# Reshaping a minibinder for an HNH nuclease domain-containing protein

The target was an HNH nuclease domain-containing protein from Bacteroidota, possibly just one domain of it. Its binding site spanned helices, strands and loops, mixing many aspartates with hydrophobic patches and a few lysines.

Target sequence: MRRVLKNEDSEIIKTNLGYIEGNSNNNLKISKILYKEQKGFCAYTEEYLGRADARDIEHFDPTLKGTKDDSYSNWFLVKHQWNKEKSTKWEDFQPVLHPTNDNFDDRIVYDDGDYHVSDLDDQEAINLVKLLKLDDIILADERKKYIKRKAKELSIYGESAEVFFKVLIDDDIKQISYLRAIDQEFDIDIRSLLPDLE

Starting minibinder, 86 residues: MRELFREFFRELFKIFRRFFRRIFFQVRRLFQFLDSLRRPEEYDPKQLRRLFEYAGFRLGVFGLRIIRDFFEDLRFAFREYRRKLQ

Predicted starting complex, target first:
């Protein structure tokens, strides 16, 4: 997970879209815009959201859902299983670091497939890591294995990491996962290589 | 032969460097955790519980993974060296 950027010029803001529970047409519009803005990747795990994946609108603060205070900054597109796991734990994990916080990437850091907090006095970061299970060992091992496979493939390919990942994106974007891990392990900007969704 | 041996030593050096770096990180986390326990008045009980859950998980589970990863990396490096000698 890395800092999620929200765009003041988002189509959601320009068209004044609100989340309306039970209005599937309206919420589908929001979901499609979020998918496009996130370039098809989960906001939390940075895994590609394929056709078989549930694409639930994640209300980061679930207590805002259905209230006037629910807005664009509270909405993220995530895999269905992550949305369910946050369920009833919200109040027990307050205060929590917001995904859009300017210092997010300095407070929750990536190292060798793992996510950890920079400072044990950072209560908001610890609460987020435990709430979203960002320190899950199965996911940490999966990220590490993914990076090892890509490092081996890159060494055989014989080009720069940037060229290699661009070829993978053009061939099949589902091969791309764990965007922050790729950027930090291979020293590239993978998001700049991703196509614009229209 | 000499190039294979040199390459093998480079891999061993990387494995040991990574292992000791990760051990030093765990030691620093242990001291930070112990220091937080000496200052319980700076935390409410809920925050202290969350810190314990986080730090305890990091010291225990990820500590064991450091050991596992070290021996897996060694096994792979020896296997690759033996394969290339054939």
């Amino acid at each position: 997970m890395r800092r999620v950027l929200k765009n003041e010029d988002s189509e959601i803001i320009k068209t004044n879209l609100g989340y309306i529970e039970g209005n599937s047409n309206n919420n589908l519009k929001i979901s499609k815009i979020l998918y496009k803005e996130q370039k098809g990747f989960c906001a939390y795990t940075e895994e590609y959201l394929g056709r078989a994946d549930a694409r639930d609108i994640e209300h980061f603060d679930p207590t805002l859902k259905g209230t006037k205070d629910d807005s664009y900054s509270n909405w993220f597109l995530v895999k269905h299983q992550w949305n369910k796991e946050k369920s009833t734990k919200w109040e027990d994990f307050q205060p929590v670091l917001h995904p859009t916080n300017d210092n997010f990437d300095d407070r929750i850091v990536y190292d060798d497939g793992d996510y950890h907090v920079s400072d044990l006095d950072d209560q908001e970061a610890i609460n987020l890591v435990k709430l979203l299970k960002l320190d899950d060992i199965i996911l940490a091992d999966e990220r590490k294995k993914y990076i090892k496979r890509k490092a081996k493939e890159l060494s055989i390919y014989g080009e720069s990491a940037e060229v290699f990942f661009k070829v993978l994106i053009d061939d099949d974007i589902k091969q791309i996962s764990y965007l922050r891990a790729i950027d930090q392990e291979f020293d590239i900007d993978i998001r700049s290589l991703l196509p614009d969704l229209e | 032969m000499r190039e294979l041996f040199r390459e093998f030593f480079r891999e061993l050096f990387k494995i040991f460097r990574r292992f000791f770096r990760r051990i030093f990180f765990q030691v620093r986390r242990l001291f930070q955790f112990l220091d937080s326990l000496r200052r319980p008045e700076e935390y409410d009980p809920k925050q202290l519980r969350r810190l314990f859950e986080y730090a305890g998980f990091r010291l225990g589970v990820f500590g064991l993974r450091i050991i596992r990863d070290f021996f897996e990396d060694l096994r792979f490096a020896f296997r690759e060296y033996r394969r290339k000698l054939q």

The binder met this site with two helices and their connecting loop. Each round tested replacements against the baseline, the best design so far. All structures and binding effects were computed rather than measured.

## Round 1: F62N and R65Y

Together, F62N and R65Y in helix 2 gave a large predicted loss. Phe62 had rested against target Asp114, while Arg65 touched target Ile137 and paired with Asp141. The variant could not be placed reliably, perhaps because an aromatic contact and a charge pair were disrupted at once.

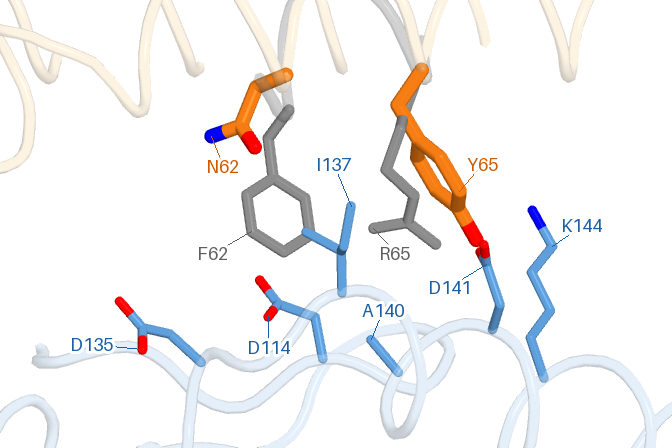
R65Y and F62N overlaid on the earlier pose near Asp114, Ile137 and Asp141, with old side chains gray, new ones orange and target residues blue. Here and below, any dashes link polar atoms that lie close in one sampled model; a bond that most other predictions lack is treated as absent in the text.

## Round 2: F33E and R50M

The F33E and R50M variant ranked far lower. Phe33 in helix 1 had only grazed target Leu120, but Arg50 in helix 2 had bonded to target Asp92 and lain against Phe93, Ile126 and Lys130. No dependable pose emerged; losing that network or adding an acid near an acidic surface could explain why.

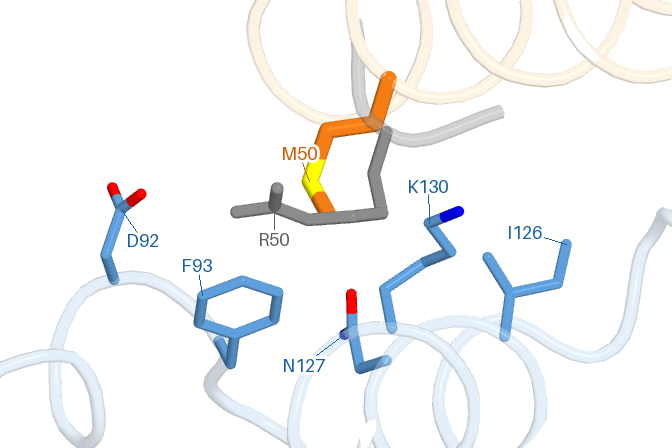
R50M overlaid on the earlier pose near target Asp92, Phe93 and Ile126.

## Round 3: Q47D and R50K

Combining Q47D with R50K was predicted to diminish binding sharply. Gln47 in helix 2 had hydrogen-bonded to target Gln123, close to the contacts of binder Arg50. With both changed and the pose uncertain, neither replacement could be singled out.

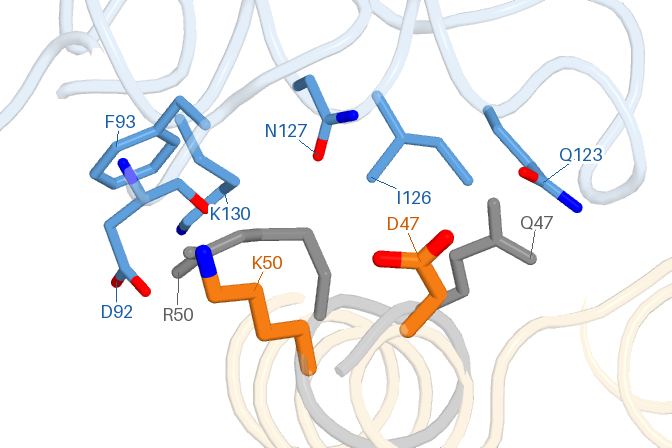
Q47D and R50K overlaid on the earlier pose near target Asp92 and Gln123.

## Round 4: Y43F

Y43F, in the binder's loop, brought a large predicted loss. Tyr43 had hydrogen-bonded to target Asp121. Phenylalanine lacks only the hydroxyl, yet the variant found no convincing pose, suggesting that this bond helped anchor the loop.

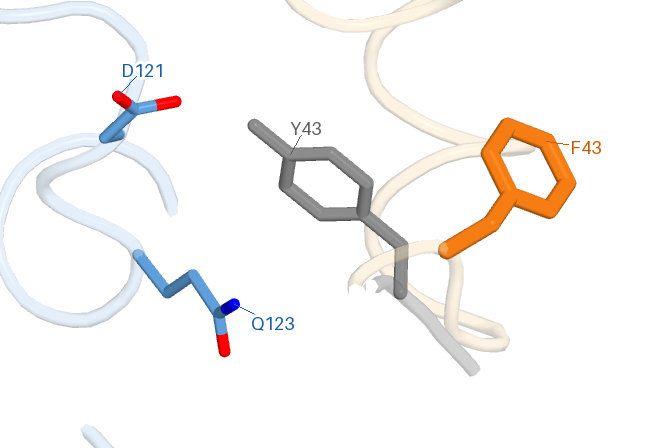
Y43F overlaid on the earlier pose near target Asp121 and Gln123.

## Round 5: F62Y

F62Y left the ranking about level and was not kept. Tyrosine preserved the contact with target Asp114 and added a hydrogen bond to the backbone of Asp135. Changes elsewhere, including lost salt bridges to target Asp92, may have offset that addition.

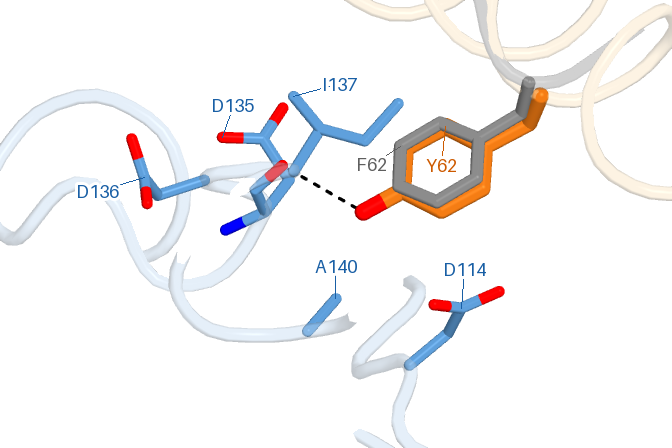
F62Y beside target Asp114 and Asp135.

## Round 6: F33M and F57I

With F33M and F57I, the design ranked lower. Position 33 still only brushed target Leu120. In helix 2, Phe57 had covered target Asp135 and Ile137, whereas the smaller isoleucine hardly reached the surface, a plausible source of the loss.

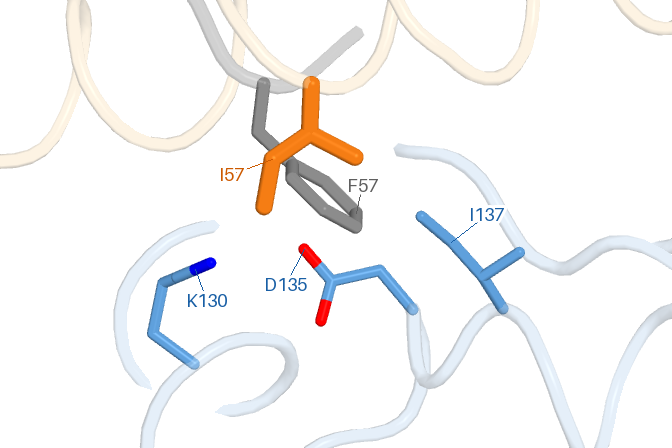
F57I near target Lys130, Asp135 and Ile137.

## Round 7: Q32R and F57R

A large predicted loss followed Q32R and F57R. Gln32 in helix 1 had hydrogen-bonded to target Asp119 and leaned on Leu120. Although the site was acidic, arginines in place of Gln32 and Phe57 yielded no reliable pose.

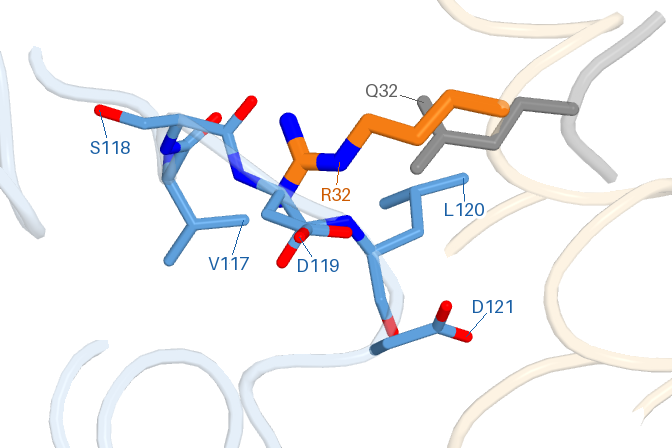
Q32R overlaid on the earlier pose near target Asp119 and Leu120.

## Round 8: K46Y and Q47N

The pair K46Y and Q47N ranked far below the baseline. Early in helix 2, Lys46 had hydrogen-bonded to the backbone of target Gln94, and Gln47 to target Gln123. The new pose was uncertain, but a bulky ring and a shorter amide may have suited those bonds poorly.

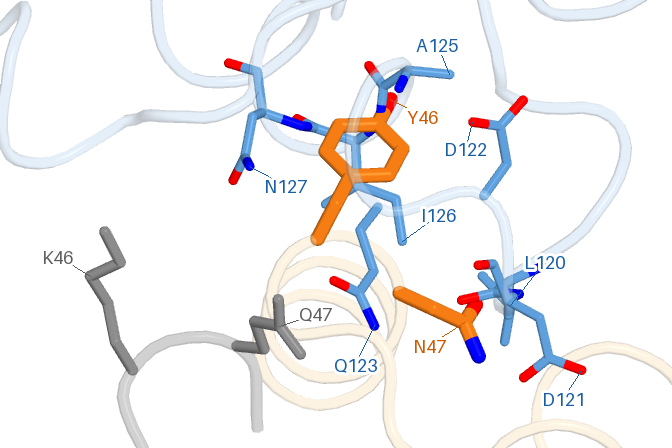
K46Y and Q47N overlaid on the earlier pose near target Gln123 and Asn127.

## Round 9: F57K

On its own, F57K was predicted to diminish binding greatly. It removed the ring lying against target Asp135 and Ile137, and no trustworthy pose remained. Repulsion from nearby target Lys130 may have contributed, which would also fit the arginine in round 7.

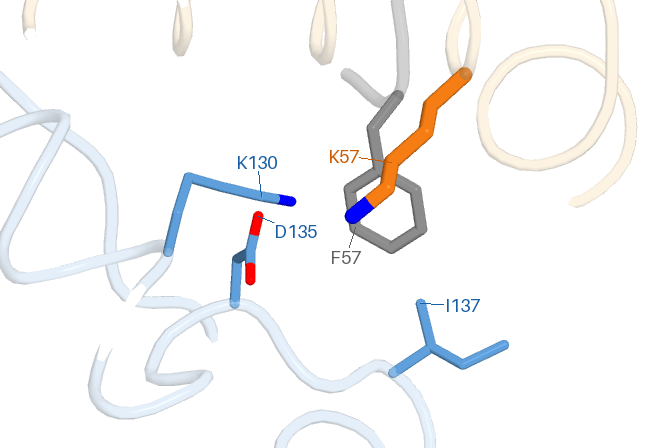
F57K overlaid on the earlier pose near target Lys130, Asp135 and Ile137.

## Round 10: F33R and A55K

F33R with A55K ranked far lower, leaving the starting design as the baseline. Phe33 and Ala55, on different helices, had each just skimmed target Leu120. Such faint contacts did not explain why the variant lacked a clear pose.

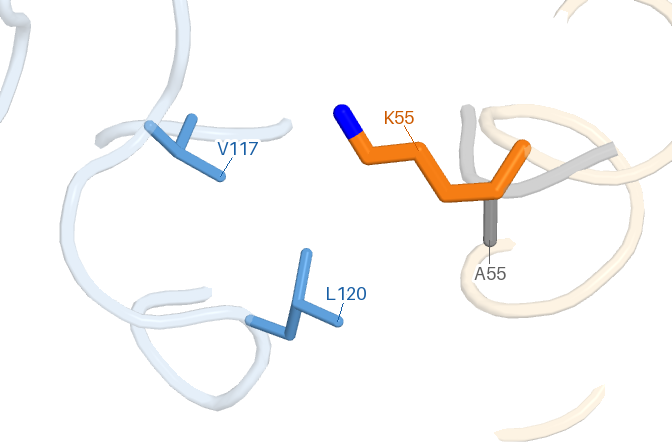
A55K near target Val117 and Leu120.

## Round 11: R29F

R29F in helix 1 produced a predicted gain and became the baseline. Arg29 had scarcely reached target His116 and Leu120, whereas phenylalanine settled against Ser118, Asp119 and Leu120. A flat, nonpolar ring probably suited the surface around this leucine better than a flexible, charged chain. Binder Gln32 also gained a hydrogen bond to the backbone of target Leu120.

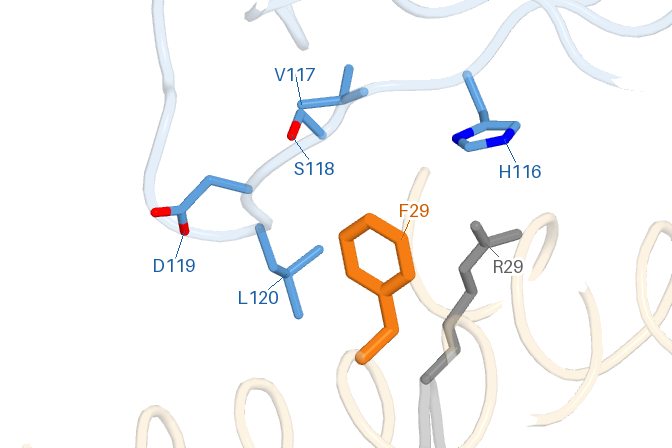
R29F beside target Ser118, Asp119 and Leu120.

## Round 12: F25W

F25W was predicted to boost binding and was carried forward. In the R29F baseline, Phe25, a helical turn from Phe29, had no consistent target contact. Tryptophan reached target Val109, His116 and Ser118, so its larger ring likely bridged a gap. The gain came even though binder Arg22 lost salt bridges to target Asp111 and Asp114.

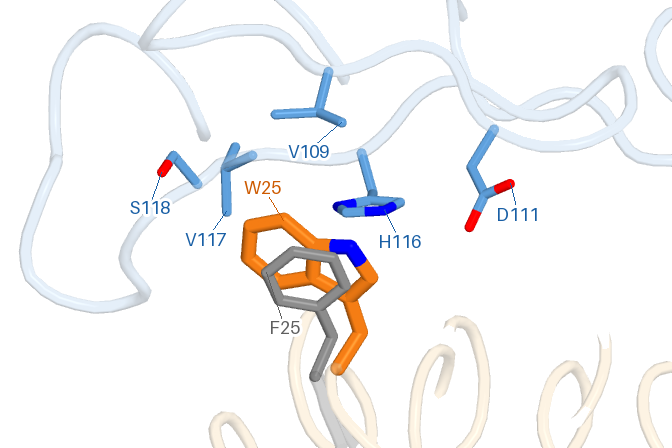
F25W beside target Val109, His116 and Ser118.

## Round 13: R50K

R50K alone made little difference to the ranking, and Arg50 stayed. Lysine retained hydrogen bonds to target Asn127 and the Asp92 backbone, but gave up the Asp92 salt bridge and the Phe93 contact. This tolerance cast suspicion on Q47D in round 3, although the baseline had since changed.

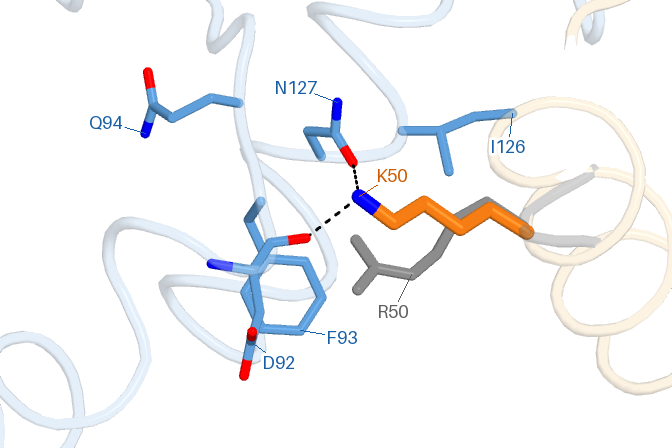
R50K near target Asp92, Phe93 and Asn127.

## Round 14: R28K

The helix 1 replacement R28K ranked about the same and was not adopted. Arg28 had lightly touched target Ser118, and lysine hydrogen-bonded to that residue's backbone. The bond apparently added little, perhaps because water competes well for such contacts.

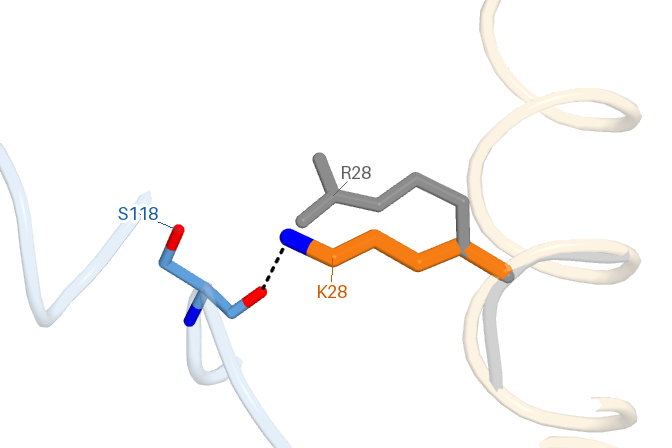
R28K beside target Ser118.

## Round 15: F57Q and F76D

F57Q and F76D, both in helix 2, ranked higher together and entered the baseline. Gln57 traded packing against target Asp135 and Ile137 for a hydrogen bond to Lys130, while binder Phe62 took up the vacated contacts. Asp76 formed a salt bridge with target Lys148, where Phe76 had made no lasting contact. Both new side chains can complement a lysine, but their contributions were not separated.

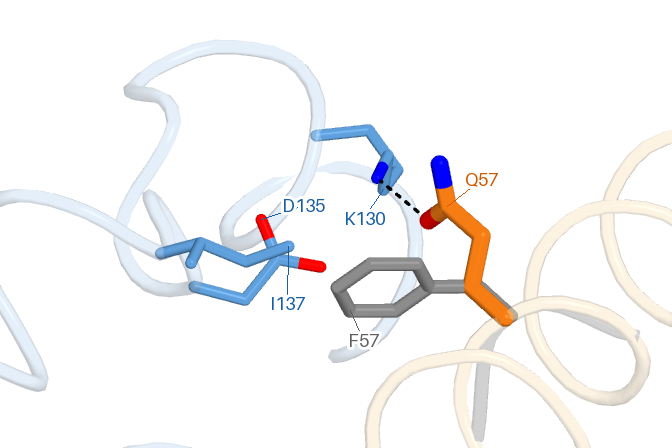
F57Q near target Lys130, Asp135 and Ile137.

## Round 16: Y54M and R58N

Y54M and R58N in helix 2 gave a predicted loss and were dropped. Methionine still touched target Leu120, Ile126 and Lys130, but lost tyrosine's packing and backbone hydrogen bond at Val117. Asn58 kept neither arginine's salt bridge to target Asp114 nor its contact with His116. Either change could have caused the decline.

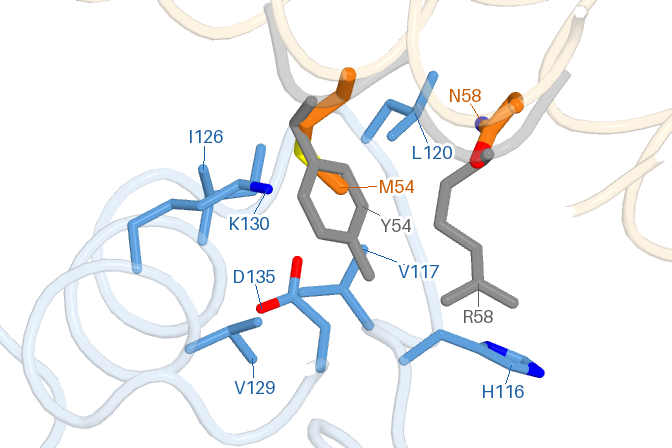
Y54M and R58N near target His116, Val117 and Leu120.

## The design with F25W, R29F, F57Q and F76D

The best design came from round 15. It ranked far higher than the start, and its interface was predicted with confidence.

Final sequence: MRELFREFFRELFKIFRRFFRRIFWQVRFLFQFLDSLRRPEEYDPKQLRRLFEYAGQRLGVFGLRIIRDFFEDLRDAFREYRRKLQ

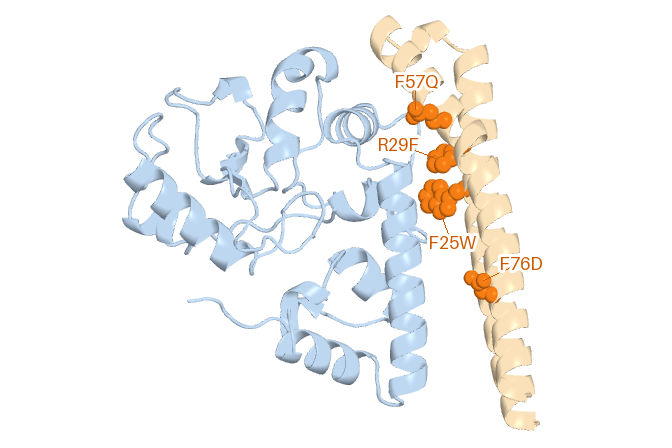
The final complex, with the target pale blue, the binder pale orange and F25W, R29F, F57Q and F76D as orange spheres.

## What this target wants from a binder

The predictions favored large aromatic side chains at binder positions 25 and 29, covering target Val109 and the stretch from His116 to Leu120. They also favored tyrosine at 43, with its hydroxyl available to target Asp121. Single replacements supported each of these preferences.

Evidence elsewhere came mostly from paired replacements. The favored arrangement had binder Gln32 at target Asp119, Gln47 at target Gln123 and Tyr54 at target Val117. Positive side chains at binder positions 46, 50, 58 and 65 faced target Asp92, Asp114 and Asp141, with lysine tolerated at 50 in a later baseline. Either phenylalanine or tyrosine served at 62. Neutral Gln57 and acidic Asp76 together suited target Lys130 and Lys148.

The predictions argued against a positive charge at binder position 57, removing the hydroxyl at 43, or giving up Tyr54 and Arg58 together. Despite the site's many aspartates, every variant that added positive charge ranked far lower, so the predictions favored matching each side chain to its immediate neighbors on the target.